Changing a nanobody's side chains against Finegoldia glutaredoxin

The target is glutaredoxin from Finegoldia, or possibly one domain of it: MFEINVYTTNDDPLYDKTIKCIKDVLGEEDFNTYVRVLNIAKNEVSKEFLLENKINCVPVVRCNNYLVVGYDPEKIEKYINKGFDEYMQSKK

The starting nanobody, numbered sequentially rather than by an antibody scheme, is: DVQLVESGGGLVQPGGSLRLSCAASESTFSTLIMAWYRQGPGEQRELVAVINHRGRAAYADSVKGRFTISRDNAKNMVYLLMSNLRPEDTAVYYCNRLDLDPWGQGTQVTVSS

Every structure and outcome here is a computed prediction, untested by experiment.

The first mutant has phenylalanine in place of Leu98, in CDR3, and underperforms in silico against the starting design, our initial reference. Leu98 rests against the target's Phe2 and Phe84, and its backbone hydrogen-bonds to Tyr34. Another ring might seem at home among these aromatics, but the mutant cannot be placed reliably, perhaps because the ring is too bulky.

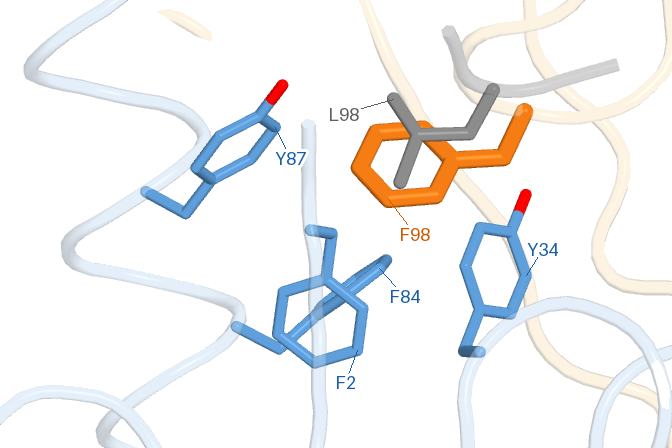
Phenylalanine in place of Leu98 near the target's Phe2, Tyr34, Phe84 and Tyr87, with the old side chain gray, the new one orange and target residues blue. Only one of the repeated predictions is pictured each time, with dashes for its possible hydrogen bonds; the text follows the consensus of the predictions, so the two can differ.

With tyrosine in place of Arg54, in CDR2, the design underperforms in silico. The arginine forms a salt bridge with the target's Glu77 and a hydrogen bond to the backbone of Asp24. The mutant's position is uncertain, but a neutral tyrosine cannot replace that charge pair.

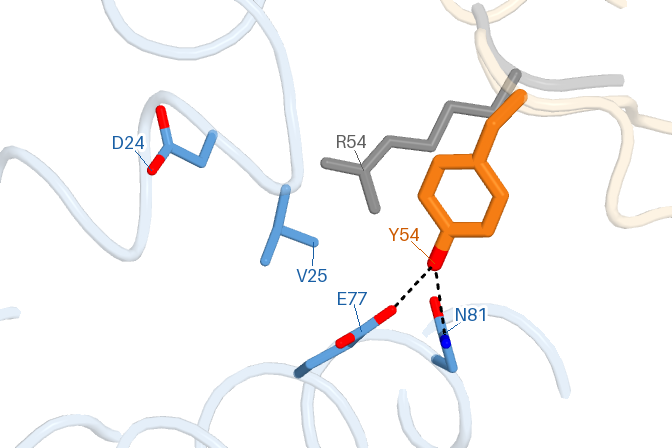
Tyrosine in place of Arg54, with the target's Asp24, Val25, Glu77 and Asn81.

Tyrosine in place of Arg56 in CDR2, together with glutamine in place of Leu100 in CDR3, outperforms the reference in silico. Arg56 touches the target's Asn81 and forms a salt bridge with Asp85, whereas tyrosine lies against both and hydrogen-bonds to Asp85. Gln100 meets the target's Thr33, as leucine does. Neither change can take sole credit, and both are carried into the new reference.

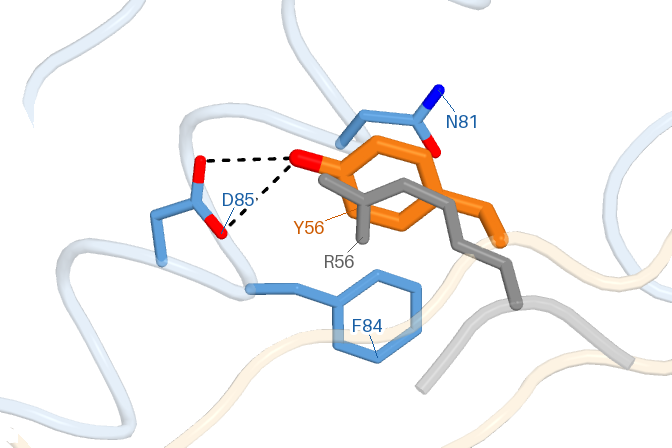
Tyrosine in place of Arg56, with the target's Asn81, Phe84 and Asp85.

Phenylalanine in place of Leu98, tried on this new background, underperforms in silico by a wide margin. The ring keeps leucine's contacts and adds the target's Tyr87, but the binder's neighboring Asp99 loses its contacts with the target's Met1, Phe2 and Tyr87. The larger side chain may fit only at its neighbor's expense.

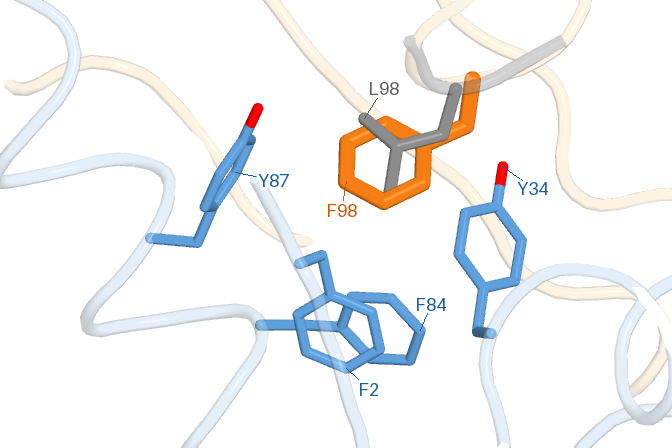
Phenylalanine in place of Leu98, among the target's Phe2, Tyr34, Phe84 and Tyr87.

The next mutant carries leucine in place of Asn52, in CDR2, and greatly outperforms the reference in silico. Asparagine only grazes the target's Asn81, while leucine settles against Phe84, plausibly covering a greasy surface that suits a polar amide poorly. The binder's Leu98 also reaches the target's Tyr87, and Asp99 gains a hydrogen bond to Tyr34, although Arg97 lets go of Glu29 and Thr33. This mutant becomes the reference.

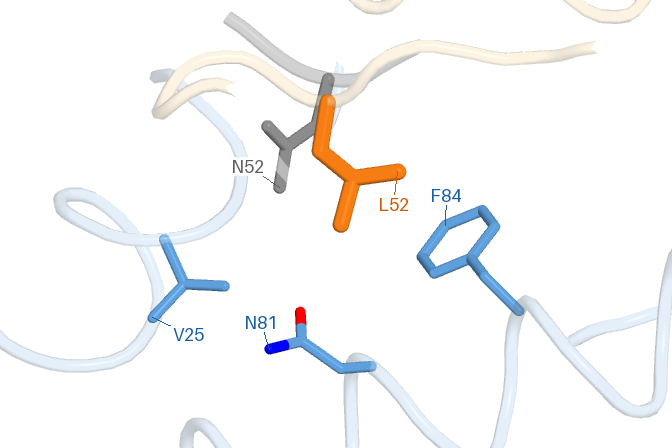
Leucine in place of Asn52, with the target's Val25, Asn81 and Phe84.

Combining tyrosine in place of Ile33, in CDR1, with threonine in place of Tyr56 gives a mutant that underperforms badly in silico. Ile33 nestles against the target's Asp30, Tyr34 and Phe84, with a backbone hydrogen bond to Asp30. No dependable arrangement emerges for the mutant. Crowding at position 33, a shorter reach at 56, or both could be responsible.

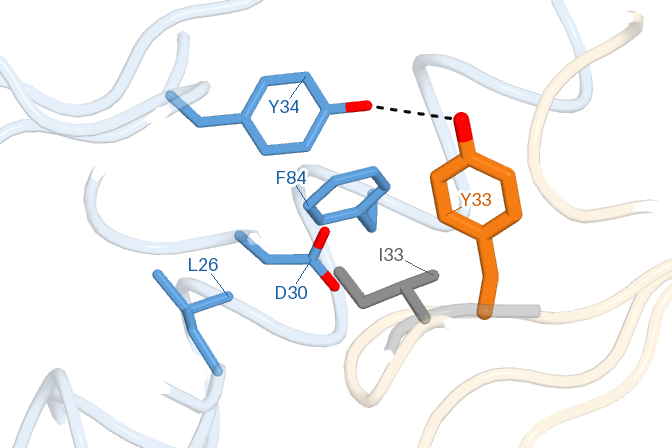
Tyrosine in place of Ile33, with the target's Leu26, Asp30, Tyr34 and Phe84.

Glutamine in place of Tyr56 underperforms sharply in silico. It still touches the target's Asn81 but loses both the packing and the hydrogen bond with Asp85. Although an amide can donate hydrogen bonds, it apparently cannot stand in for a hydroxyl held out on a rigid ring.

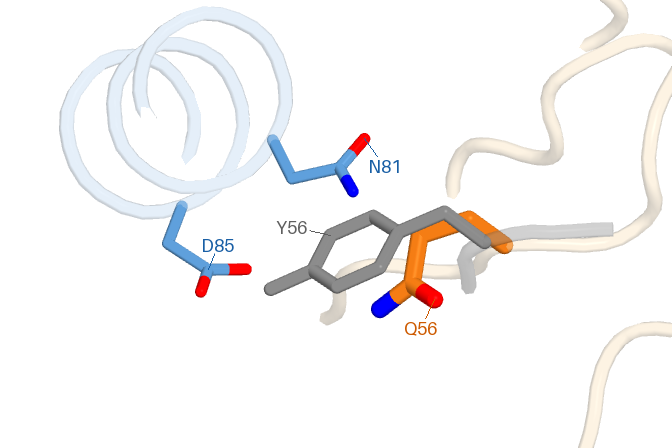
Glutamine in place of Tyr56, beside the target's Asn81 and Asp85.

A mutant with aspartate in place of Leu32, in CDR1, and arginine in place of Tyr56 heavily underperforms in silico. Its placement is too uncertain to read contacts from. Leu32 lies against the target's Glu29, where aspartate would bring like charges together, and restoring arginine removes the ring beside the target's Asn81 and Asp85. The two effects cannot be separated.

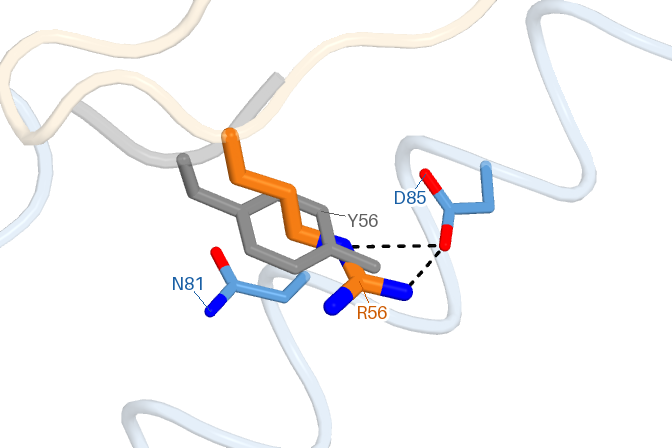
Arginine in place of Tyr56, beside the target's Asn81 and Asp85.

When leucine goes in place of Ala58, in CDR2, the result underperforms in silico. Alanine just brushes the target's Phe84, Asp85 and Met88. Leucine makes fuller contact with the first two, but the binder's Tyr56 loses Asp85 and Leu98 loses Tyr87. Filling this space seems to displace more useful contacts.

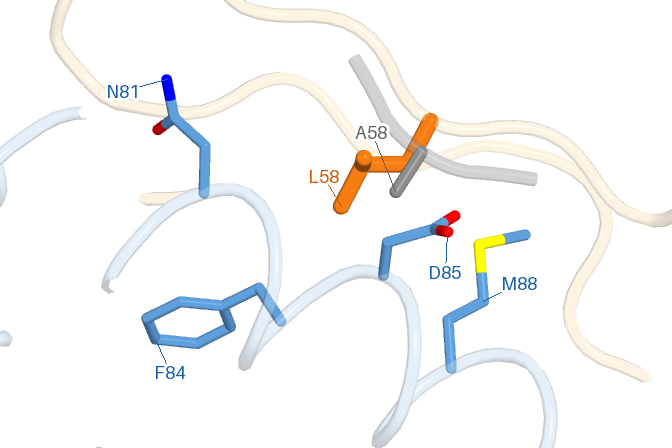
Leucine in place of Ala58, with the target's Asn81, Phe84, Asp85 and Met88.

Methionine in place of Tyr56 underperforms in silico, and the gap is large. Like glutamine, it reaches the target's Asn81 and misses Asp85, suggesting that hydrophobic bulk is not enough. The binder's Arg97 regains its salt bridge with the target's Glu29, which does not make up the loss.

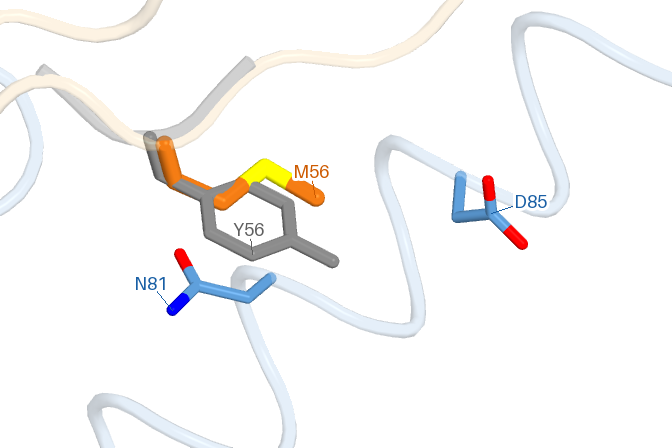
Methionine in place of Tyr56, beside the target's Asn81 and Asp85.

With serine in place of Tyr56, the mutant severely underperforms in silico. Serine offers a hydroxyl too, but on so short a side chain it bonds to the target's Asn81 instead of Asp85. The ring's packing is gone, as is the salt bridge from the binder's Arg54 to the target's Glu77.

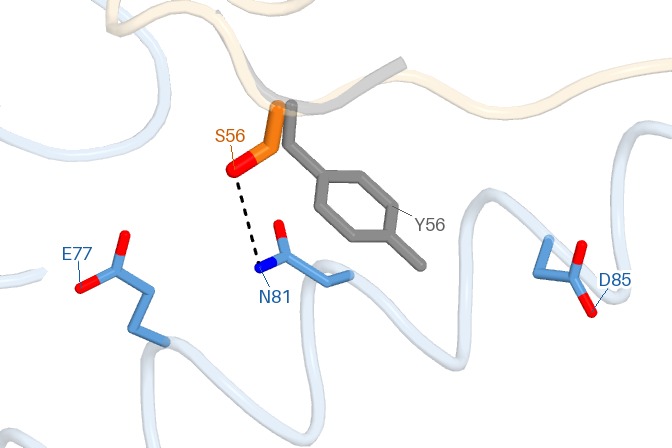
Serine in place of Tyr56, with the target's Glu77, Asn81 and Asp85.

Phenylalanine in place of Tyr56 underperforms in silico, though by less than glutamine, methionine or serine. It removes only the hydroxyl, and the ring stays against the target's Asn81 while losing Asp85. Together, these single changes suggest that the ring and its hydroxyl each contribute.

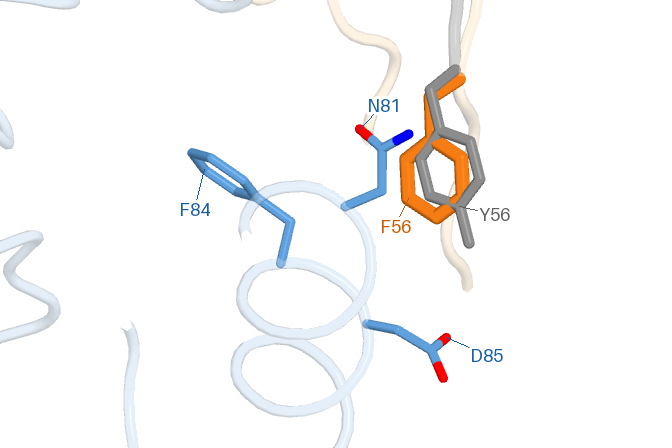
Phenylalanine in place of Tyr56, with the target's Asn81, Phe84 and Asp85.

Aspartate in place of Gly55, in CDR2, roughly matches the reference in silico. Neither residue makes lasting contact with the target, which probably explains why the added charge matters so little. Glycine stays.

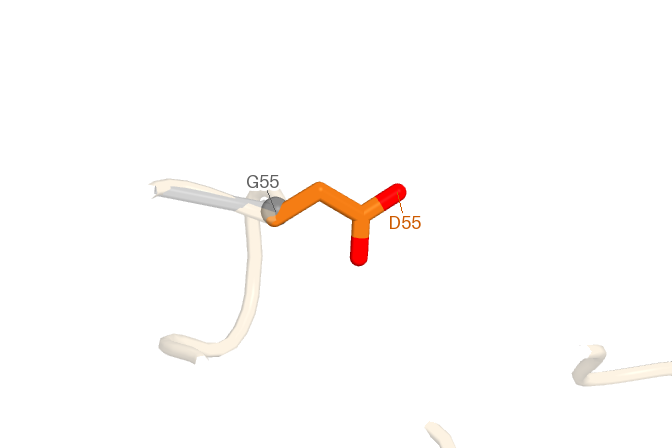
Aspartate in place of Gly55, with no target residue close enough to draw.

Pairing tyrosine in place of Leu32 with histidine in place of Arg54 underperforms in silico. Tyr32 keeps leucine's contact with the target's Glu29. His54 still touches the target's Val25, but loses Asp24 and trades the salt bridge with Glu77 for a hydrogen bond. Losing the charge is a plausible cause, though Tyr32 may share the blame.

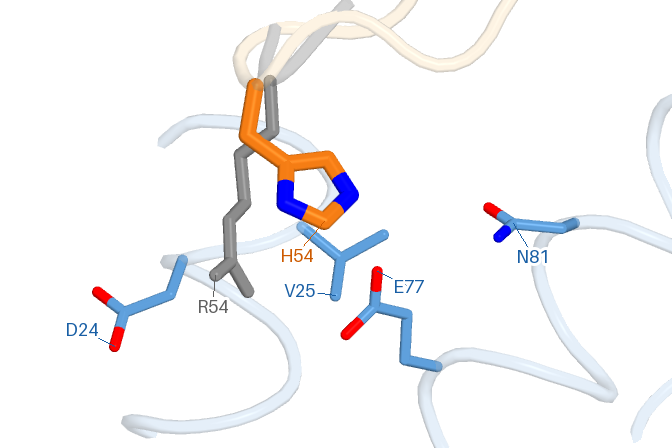
Histidine in place of Arg54, with the target's Asp24, Val25, Glu77 and Asn81.

The mutant with tyrosine in place of Asp99, in CDR3, underperforms in silico. Aspartate hydrogen-bonds to the target's Tyr34 and Tyr87, its carboxylate being a good acceptor for their hydroxyls. Tyrosine keeps only the bond to Tyr87, and the binder's Leu98 comes away from the target's Phe84 and Tyr87. Again, a ring in this loop appears to unsettle its neighbor.

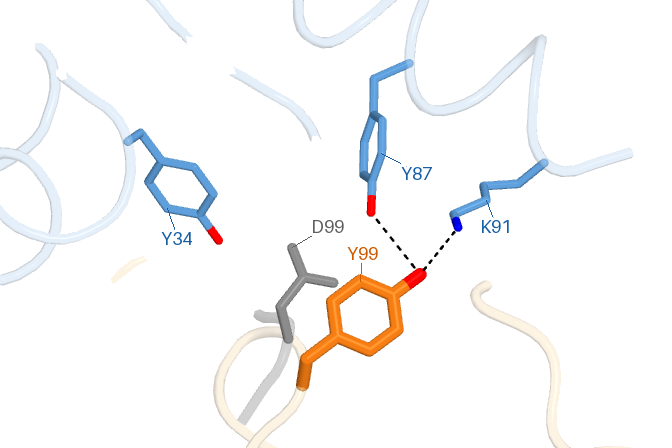
Tyrosine in place of Asp99, with the target's Tyr34, Tyr87 and Lys91.

Histidine in place of Leu52 plus leucine in place of Asp99 underperforms in silico by a long way, and the prediction finds no trustworthy fit. One change puts a polar ring where leucine covers the target's Phe84, and the other removes the side chain that accepts hydrogen bonds from Tyr34 and Tyr87. Either could account for the drop.

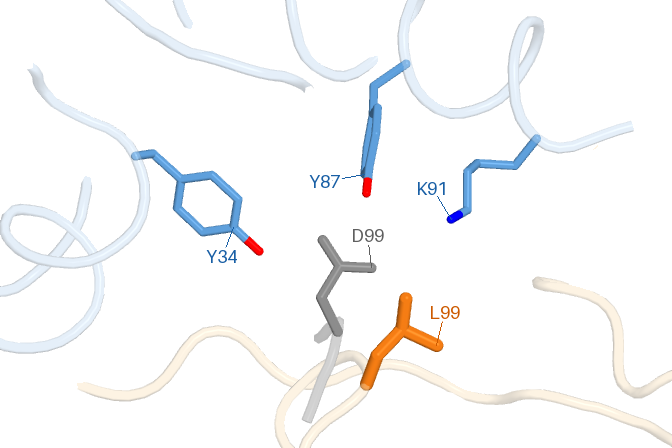
Leucine in place of Asp99, laid onto the reference pose, with the target's Tyr34, Tyr87 and Lys91.

With tyrosine in place of Arg54 and histidine in place of Tyr56, the design strongly underperforms in silico. Tyr54 touches the target's Val25 and Glu77 and hydrogen-bonds to Asn81, but the salt bridge is gone. His56 bonds to the target's Asp85 and the backbone of Asn81, yet no longer lies against Asp85. Extra hydrogen bonds seem a poor exchange for charge pairing and packing, though each change's share is unknown.

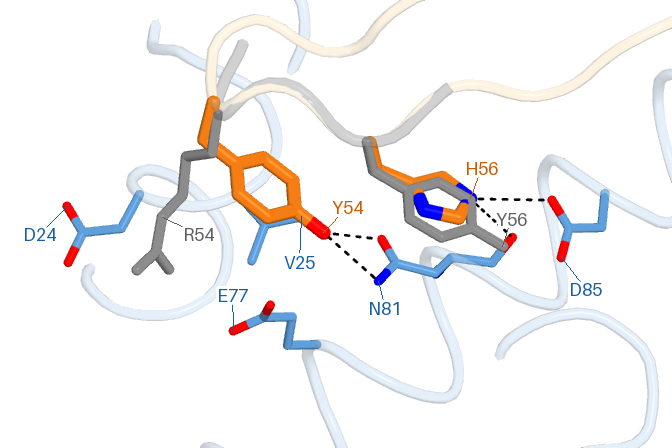
Tyrosine in place of Arg54 and histidine in place of Tyr56, with the target's Asp24, Val25, Glu77, Asn81 and Asp85.

Tyrosine in place of Arg97, in CDR3, underperforms in silico. Arginine forms a salt bridge with the target's Asp30, whereas tyrosine finds no stable partner. The binder's Asp99 also loses its bond to the target's Tyr34, so the charge pair may help hold the loop in position.

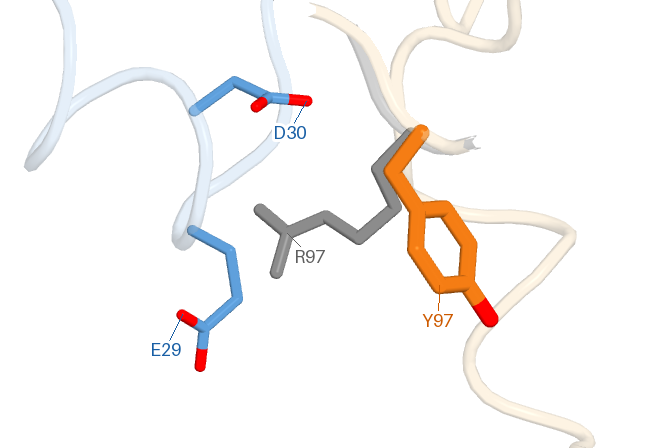
Tyrosine in place of Arg97, near the target's Glu29 and Asp30.

A mutant with lysine in place of His53, in CDR2, outperforms the reference in silico. Histidine rests against the target's Val25, Leu26 and Gly27. Lysine lies along Asp24 and Leu26 and hydrogen-bonds to the backbone of Asp24. A flexible, positive side chain plausibly suits this acidic spot near the end of a helix, and the change is kept.

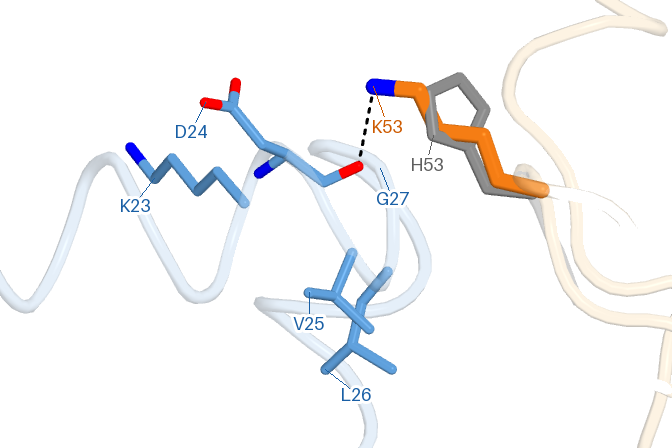
Lysine in place of His53, with the target's Lys23, Asp24, Val25, Leu26 and Gly27.

That mutant is the best design overall. It carries Leu52, Lys53, Tyr56 and Gln100, has a confidently predicted interface, and far outperforms the starting nanobody in silico.

Its sequence is: DVQLVESGGGLVQPGGSLRLSCAASESTFSTLIMAWYRQGPGEQRELVAVILKRGYAAYADSVKGRFTISRDNAKNMVYLLMSNLRPEDTAVYYCNRLDQDPWGQGTQVTVSS

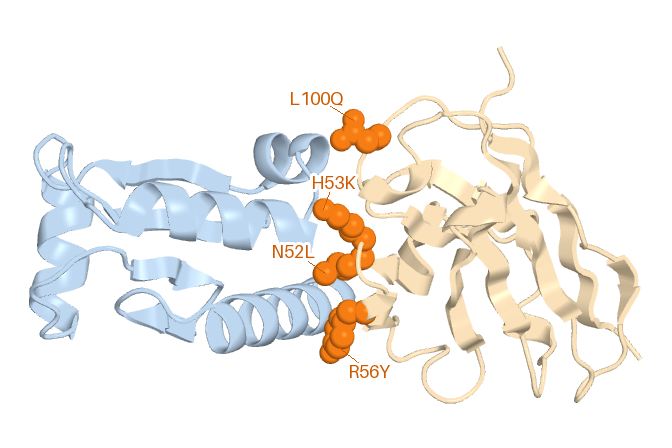
The final complex, with the target pale blue, the binder pale orange and side chains that differ from the start as orange spheres.

For this target, the predictions favor medium-sized aliphatic side chains against a hydrophobic patch, with well-placed polar partners around it. The binder's Leu52 covers the target's Phe84, and Leu98 sits among Tyr34, Phe84 and Tyr87. Ile33 also meets Phe84, while framework Leu47 and CDR2 Val50 meet Met88, although none of these three is tested alone.

Around the patch, the predictions favor positive side chains at binder positions 53, 54 and 97, facing the target's Asp24, Glu77 and Asp30 respectively. Position 56 does best with tyrosine, whose ring lies along the target's Asn81 and whose hydroxyl reaches Asp85. Position 99 suits aspartate, a compact acceptor for the target's Tyr34 and Tyr87.

The changes to avoid, by these predictions, are rings at binder positions 98 and 99, extra bulk at 58, loss of the arginines at 54 and 97, and removal of the ring or hydroxyl at 56. A new contact is worth little if it costs a neighboring residue its own.